Fitting an antibody to a greasy helix and its acidic neighbors

How can one binder cover exposed hydrocarbon while also satisfying the charged groups beside it? That is the problem at this site on a bacterial HPr family phosphocarrier protein. A helix presents L44, L47 and T48, strands contribute Y36, V37 and V38, and around them lie the acids E28, D30, D39 and D50.

Target sequence: MNTRLTVNLNDFAKARKFSNETSKFLSEIDVIRGRYVVDGKSALGILTIDLSKPVDVEIHSSDPYEIKRFNDIMGEFV

Starting antibody Fv: VH: QVQLVQSGAEVKKPGSSVKVSCKASGYTFTGDIVNWVRQAPGQGLEWMGWIIPLYGVAYYNPKFKGRVTITADKSTSTAYMELSSLRSEDTAVYYCARMNYHKGMVYWGQGTTVTVSS VL: DIVMTQSPDSLAVSLGERATINCRSSQSLLGSKGINRLEWYQQKPGQPPKLLIYKASTRASGVPDRFSGSGSGTDFTLTISSLQAEDVAVYYCFHTYNDLQTFGGGTKVEIK

Predicted complex (target, then binder):
Amino acid sequence: MNTRLTVNLNDFAKARKFSNETSKFLSEIDVIRGRYVVDGKSALGILTIDLSKPVDVEIHSSDPYEIKRFNDIMGEFV
Amino acid sequence: QVQLVQSGAEVKKPGSSVKVSCKASGYTFTGDIVNWVRQAPGQGLEWMGWIIPLYGVAYYNPKFKGRVTITADKSTSTAYMELSSLRSEDTAVYYCARMNYHKGMVYWGQGTTVTVSS
Amino acid sequence: DIVMTQSPDSLAVSLGERATINCRSSQSLLGSKGINRLEWYQQKPGQPPKLLIYKASTRASGVPDRFSGSGSGTDFTLTISSLQAEDVAVYYCFHTYNDLQTFGGGTKVEIK
Repeated sequence: MNTRLTVNLNDFAKARKFSNETSKFLSEIDVIRGRYVVDGKSALGILTIDLSKPVDVEIHSSDPYEIKRFNDIMGEFV
Repeated sequence: QVQLVQSGAEVKKPGSSVKVSCKASGYTFTGDIVNWVRQAPGQGLEWMGWIIPLYGVAYYNPKFKGRVTITADKSTSTAYMELSSLRSEDTAVYYCARMNYHKGMVYWGQGTTVTVSS
Repeated sequence: DIVMTQSPDSLAVSLGERATINCRSSQSLLGSKGINRLEWYQQKPGQPPKLLIYKASTRASGVPDRFSGSGSGTDFTLTISSLQAEDVAVYYCFHTYNDLQTFGGGTKVEIK
């Protein structure tokens, strides 16, 4: 189970659904393009990134159950 | 030198529509957010919505219930806000503002006065 | 929807004295990396608003040191440590925590 995944948010509906799902986690989630990092729970921040290419998502958690749920939920966007 | 220049003042009848423009210069019209904010006489600031011109994606304050449409034209670096079914309560100064996601609304247009009177 | 409540509605402060403005959100504005998505704006009569503070406590470029922001989560404060004549304005808090953004009702600051 991974704390960092590469996801495809290449349309508005995916990006909004993604932020709705990430907002359900207690731990911080980052969306990352190179050195540019935005709050992964913020649809607004995510949409400032060029989403025509995949981005990384990372959860800052050490809880195995939360990390499992993260992997399960993010699978839709991989 | 970033500038946002808005269209001129408007006087409108109830039931009509108004379209306010916001032309940007001195920066690339992509990657940032354009907010629309209004202020009725003697009242506070009211957020109307935003657009991300890169995607043409807009989000609206539900208070306006589909009366507001926000668009952008990347080729002219111009954002637009159209408010329909005007009421006297829509009399206000309308502002556009460029928002940097990490810093907020750093640049503001000069404001456009819209007066709705019968 | 996140409701932003400012207090007081107005206050009068003597020149050189401290002005304190409060803003409370109906839910936490604390986001990733401990960053609060809370901003303060100053508006003088006949002018557009001007950004003073972002991320709850970071002064925008060109804003004098007498302006400071503090607080986290749901409770935030704007402080003017030594009020100057040019600080007479209405001050607004504003959040960008989610898609829906909201201003507080504003606080008018006057000289006593």

Antibody residues carry H: for the heavy chain or L: for the light, numbered sequentially along each chain, and target residues have no prefix. All structures and binding effects here are computed, and only experiments could confirm them. Each mutant is built on the current lead and compared with it, beginning with the starting design.

1. H:W50→A + H:H102→L replaces two rings: the CDR-H2 tryptophan lying against L44 and the CDR-H3 histidine against Y36. Predicted binding is weaker. The mutant has no reliable modelled pose. Alanine probably leaves a gap beside L44, but the two mutations cannot be judged separately.

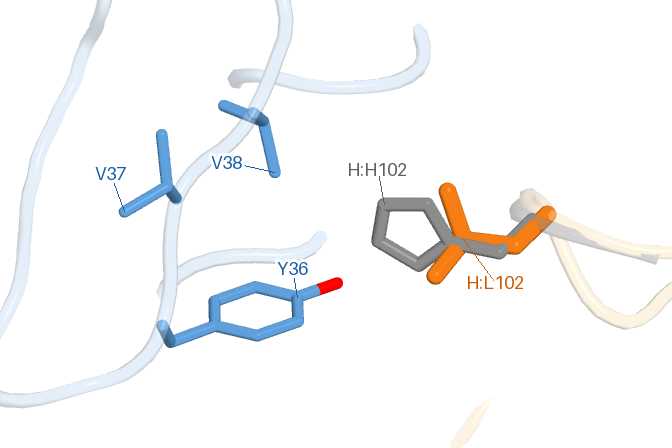
H:H102→L near Y36, V37 and V38, with the old side chain in gray, the new one in orange and target residues in blue. Each close-up shows one of several predicted models, with close polar atoms joined by dashes; a bond that most other predictions lack is treated as absent in the text.

2. H:G31→L + H:Y101→I changes a CDR-H1 glycine that grazes T48 and a CDR-H3 tyrosine that rests on V38, L44 and G45. Predicted affinity is far lower, and the complex cannot be placed with confidence. Branched isoleucine may be a poor substitute for a flat ring, though the added leucine could also contribute.

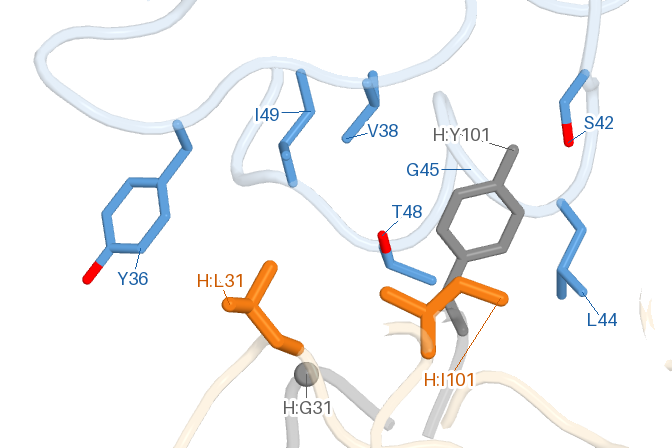
H:Y101→I and H:G31→L with target residues including V38, L44, G45 and T48.

3. H:I52→F enlarges the CDR-H2 side chain that meets L47. The predicted effect is negative. No dependable pose emerges, so crowding by the rigid ring is only a plausible explanation.

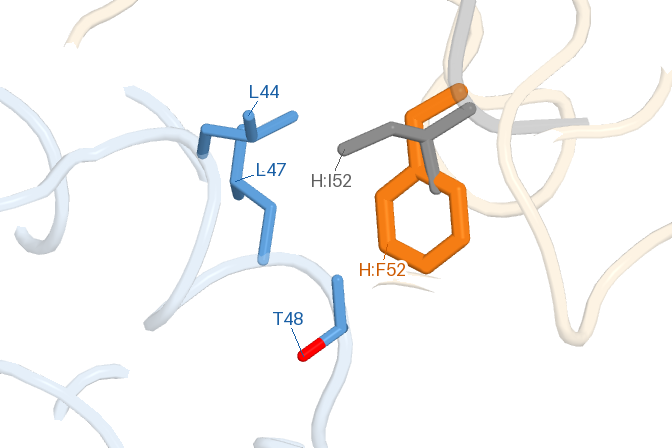
H:I52→F beside L44, L47 and T48.

4. H:Y101→T puts a small polar residue in place of the ring covering V38, L44 and G45. This mutant is expected to be a much weaker binder. Its docking is uncertain, but the single change shows that the tyrosine matters, presumably because it spans both strand and helix.

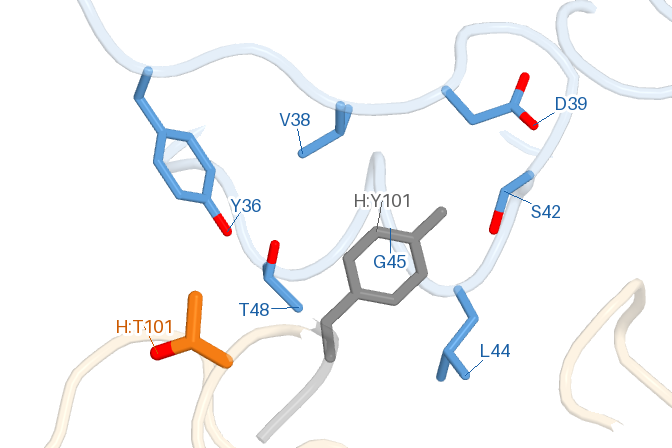
H:Y101→T laid onto the earlier design's pose, near V38, D39, L44 and G45.

5. H:H102→R exchanges the histidine against Y36 for a long, positive side chain. Predicted affinity drops, and the binding arrangement is unresolved. Both mutants lacking this histidine have lost ground, suggesting that its compact ring suits the spot.

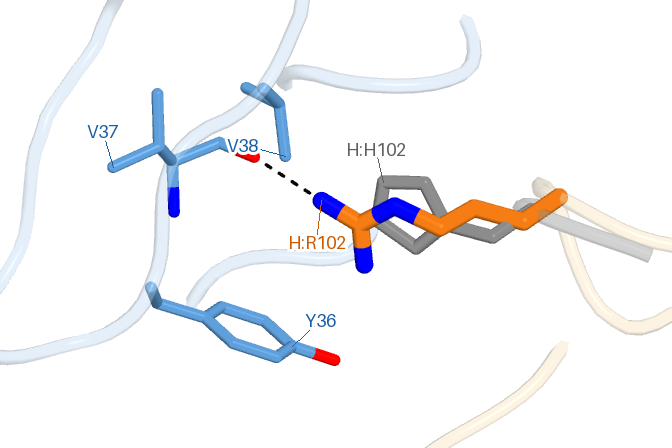
H:H102→R near Y36, V37 and V38.

6. L:K33→R alters a CDR-L1 lysine that forms a salt bridge with D30 and uses its backbone to hydrogen-bond to E28. Predicted binding is stronger, and this becomes the current lead. Arginine keeps both interactions and also settles against D30 and V37. Its broad, flat tip likely adds surface contact while preserving the charge pair.

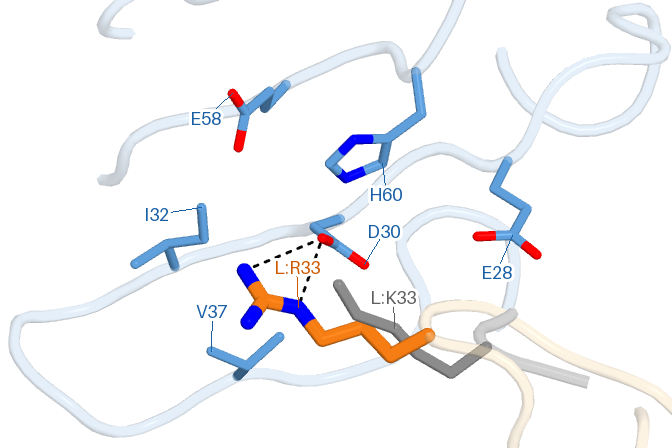
L:K33→R among target residues including E28, D30 and V37.

7. H:I52→F + H:Y101→F revisits the L47 contact and removes the tyrosine's hydroxyl. In the current lead, that tyrosine touches V38, L44 and G45 and hydrogen-bonds to the D39 backbone. Predicted affinity is far lower, with no trustworthy pose. The drop exceeds that of H:I52→F alone on the earlier lead, hinting that the hydroxyl matters.

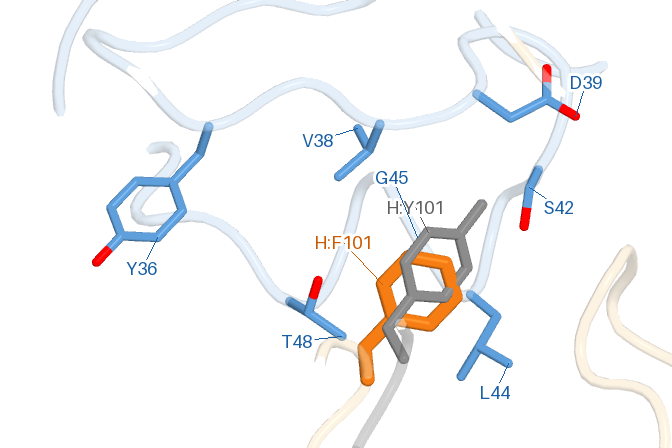
H:Y101→F near V38, D39, L44 and G45.

8. L:G31→A + L:Q101→L changes a CDR-L1 glycine at the fringe of E28 and D39 and a CDR-L3 glutamine that just reaches L44. The predicted effect is positive, and both mutations carry forward. Alanine now rests against D39 and leucine against L44. Elsewhere, H:Y55 meets L51, L:D99 hydrogen-bonds to the A43 backbone, and L:S32 gains contact with E28 while losing a backbone hydrogen bond to D39. Filling gaps with hydrocarbon may explain the gain, but neither mutation can claim it alone.

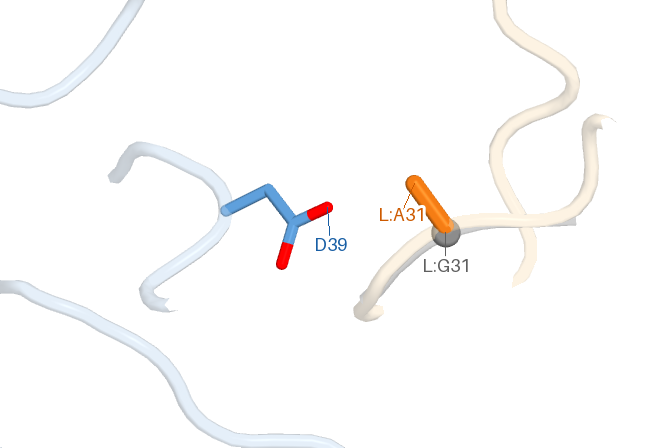
L:G31→A next to D39.

9. L:T96→S trims a methyl group from a CDR-L3 residue that brushes L44. Predicted binding is essentially unchanged, so the lead keeps threonine. Serine brushes L44 too, and H:M99 loses its contact there. The methyl seems to contribute little.

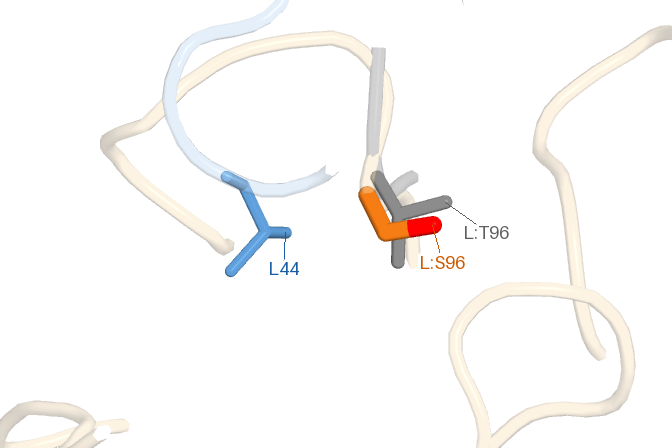
L:T96→S near L44.

10. L:G34→T adds a side chain to a CDR-L1 glycine in glancing contact with E28. The mutant is expected to be a weaker binder. Threonine is just as marginal a contact, and H:Y59 even gains a hydrogen bond to R16. The contacts don't explain the loss; perhaps the loop needs glycine's flexibility.

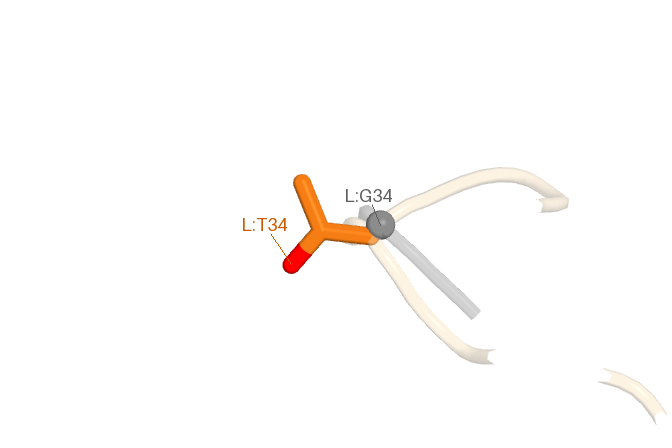
L:G34→T, with no target residue close enough to be drawn.

11. H:I33→T + H:L54→K replaces the CDR-H1 isoleucine lying on L44 and T48 and a CDR-H2 leucine that skims I49 and D50. Predicted affinity is lower. Threonine hardly reaches L44, and lysine only grazes D50. Hydrogen bonds from H:H102 and L:D99 to the V37 and A43 backbones also disappear. Reduced coverage of the helix is a likely cause, though neither mutation is isolated.

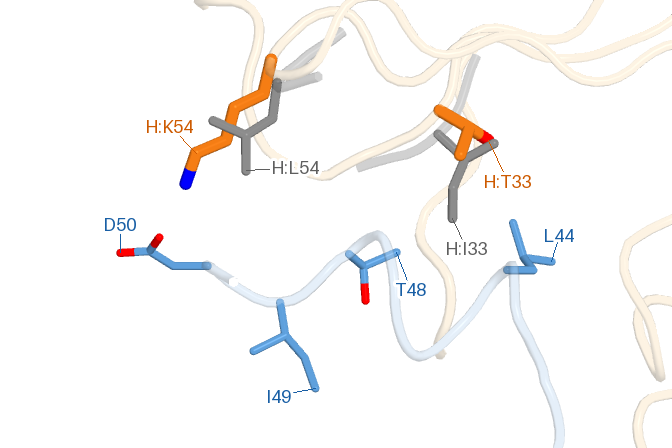
H:I33→T and H:L54→K with L44, T48, I49 and D50.

12. H:Y55→Q + L:R33→S changes both flanks. The CDR-H2 tyrosine contacts L47 and L51 and hydrogen-bonds to the I49 and L51 backbones, while the arginine engages E28, D30 and V37. The pair is inferior by the score. Glutamine still touches L47 and bonds to the L47 and I49 backbones, but loses L51. Serine gives up the salt bridge and is only loosely in touch with E28 and D30. H:M99 leaves L44, and the bonds from H:Y101 to D39 and L:S32 to D30 vanish. Either mutation could be responsible.

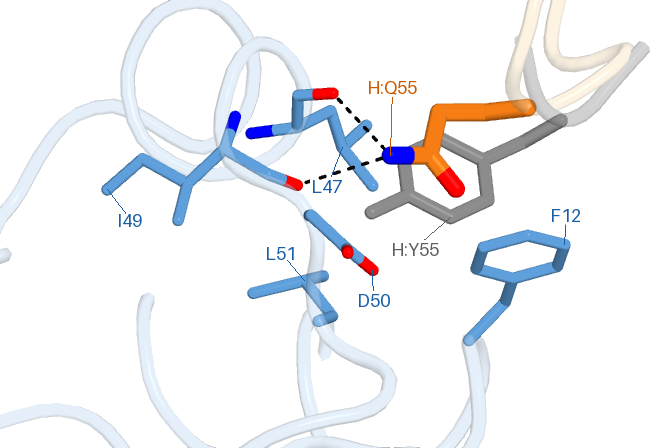
H:Y55→Q near F12, L47, I49, D50 and L51.

13. L:R33→Y substitutes a neutral aromatic for the arginine that pairs with D30 and touches E28 and V37. Predicted binding is much weaker. Tyrosine retains only V37, and the heavy chain loses its H:Y55–L51, H:M99–L44 and H:Y101–D39 interactions. A bulky ring without the charge apparently unsettles the wider interface.

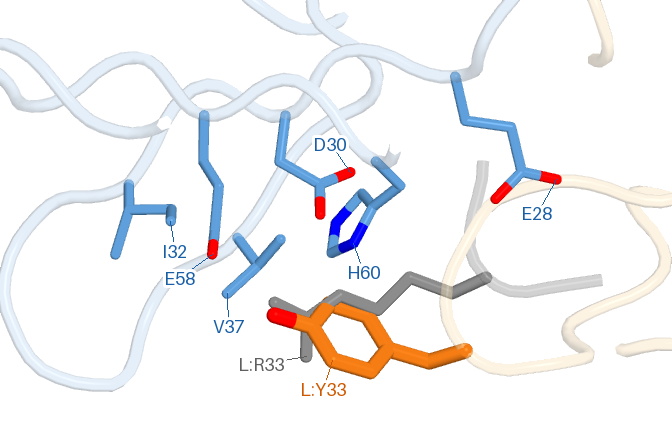
L:R33→Y among target residues including E28, D30 and V37.

14. H:Y101→E places an acid where tyrosine covers V38, L44 and G45 and bonds to the D39 backbone. The predicted effect is strongly negative, and no convincing pose is found. As with threonine, the ring's coverage is presumably lost, and a negative charge near D39 could add repulsion.

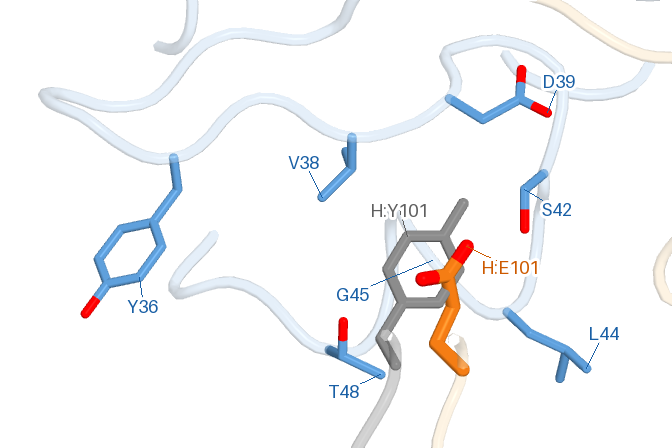
H:Y101→E near V38, D39, L44 and G45.

15. L:R33→Y + L:Y97→V again replaces the partner of D30, and also shrinks a CDR-L3 tyrosine with no lasting target contact. Predicted affinity falls sharply. Valine makes no lasting contact either, and H:Y101 loses its bond to D39. This time L:Y33 keeps the backbone bond to E28 and both touches and hydrogen-bonds to D30, suggesting that a neutral hydrogen bond cannot replace the salt bridge.

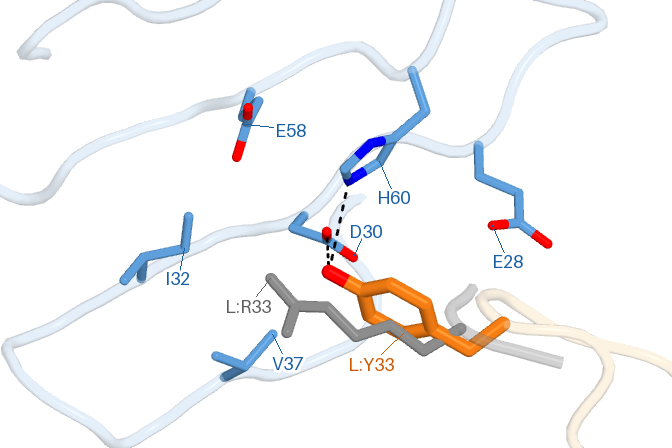
L:R33→Y in the double mutant, near E28, D30 and V37.

16. H:L54→R lengthens and charges the CDR-H2 residue at the edge of I49 and D50. The mutant is expected to be a stronger binder and becomes the current lead. Arginine hydrogen-bonds to the T48 backbone and lies against D50, without a salt bridge. Its reach and hydrogen-bond donors may matter more than charge alone, since lysine made no such bond in mutant 11.

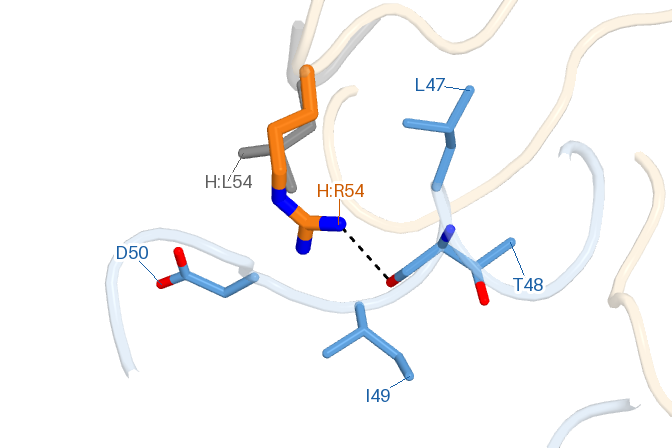
H:L54→R beside L47, T48, I49 and D50.

17. H:T28→I makes a CDR-H1 residue more hydrophobic at a position with no persistent target contact. Predicted affinity stays about level, and threonine is retained. Isoleucine also fails to engage the target, which probably explains the indifference.

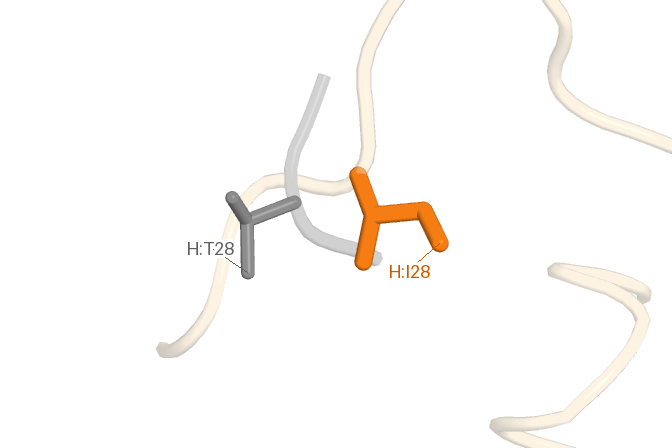
H:T28→I, with no target residue near enough to be drawn.

The best design overall is mutant 16, carrying L:K33→R + L:G31→A + L:Q101→L + H:L54→R. Its predicted binding is much stronger than that of the starting design, and its modelled interface is moderately confident. The contacts that L:A31 and L:L101 made in mutant 8 are not evident in this final model, so their roles remain uncertain.

Final antibody Fv: VH: QVQLVQSGAEVKKPGSSVKVSCKASGYTFTGDIVNWVRQAPGQGLEWMGWIIPRYGVAYYNPKFKGRVTITADKSTSTAYMELSSLRSEDTAVYYCARMNYHKGMVYWGQGTTVTVSS VL: DIVMTQSPDSLAVSLGERATINCRSSQSLLASRGINRLEWYQQKPGQPPKLLIYKASTRASGVPDRFSGSGSGTDFTLTISSLQAEDVAVYYCFHTYNDLLTFGGGTKVEIK

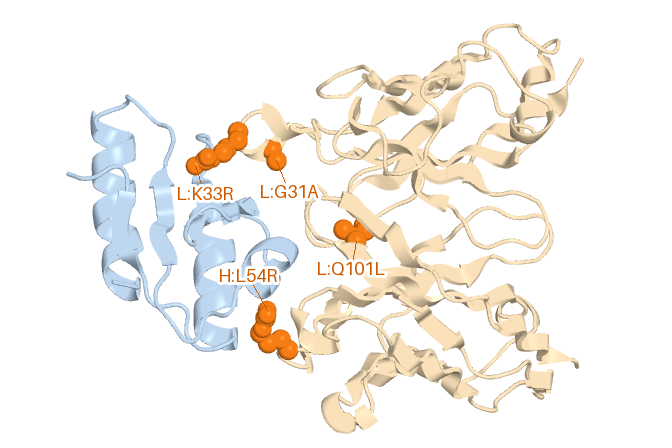
The whole final complex, with the target in pale blue, the binder in pale orange and side chains that differ from the start as orange spheres.

What does this target want? The predictions favor close hydrophobic coverage of L44, L47 and T48, supplied by H:I33, H:W50 and H:I52, with H:M99 and H:V57 alongside. They favor tyrosine at H:101, bridging strand and helix while bonding to the D39 backbone, and histidine at H:102 against Y36.

At the edges, they favor arginine at L:33 to pair with D30 and cover V37, and arginine at H:54 to reach the T48 backbone beside D50. H:Y55 and L:D99 provide further hydrogen bonds to the target backbone. Alanine at L:31 and leucine at L:101 are favored as a pair.

The predictions argue against replacing H:Y101, H:H102 or L:G34, putting phenylalanine at H:52, or removing the charge at L:33. Shrinking H:I33 or H:W50 also looks risky, although both were tried only alongside another mutation.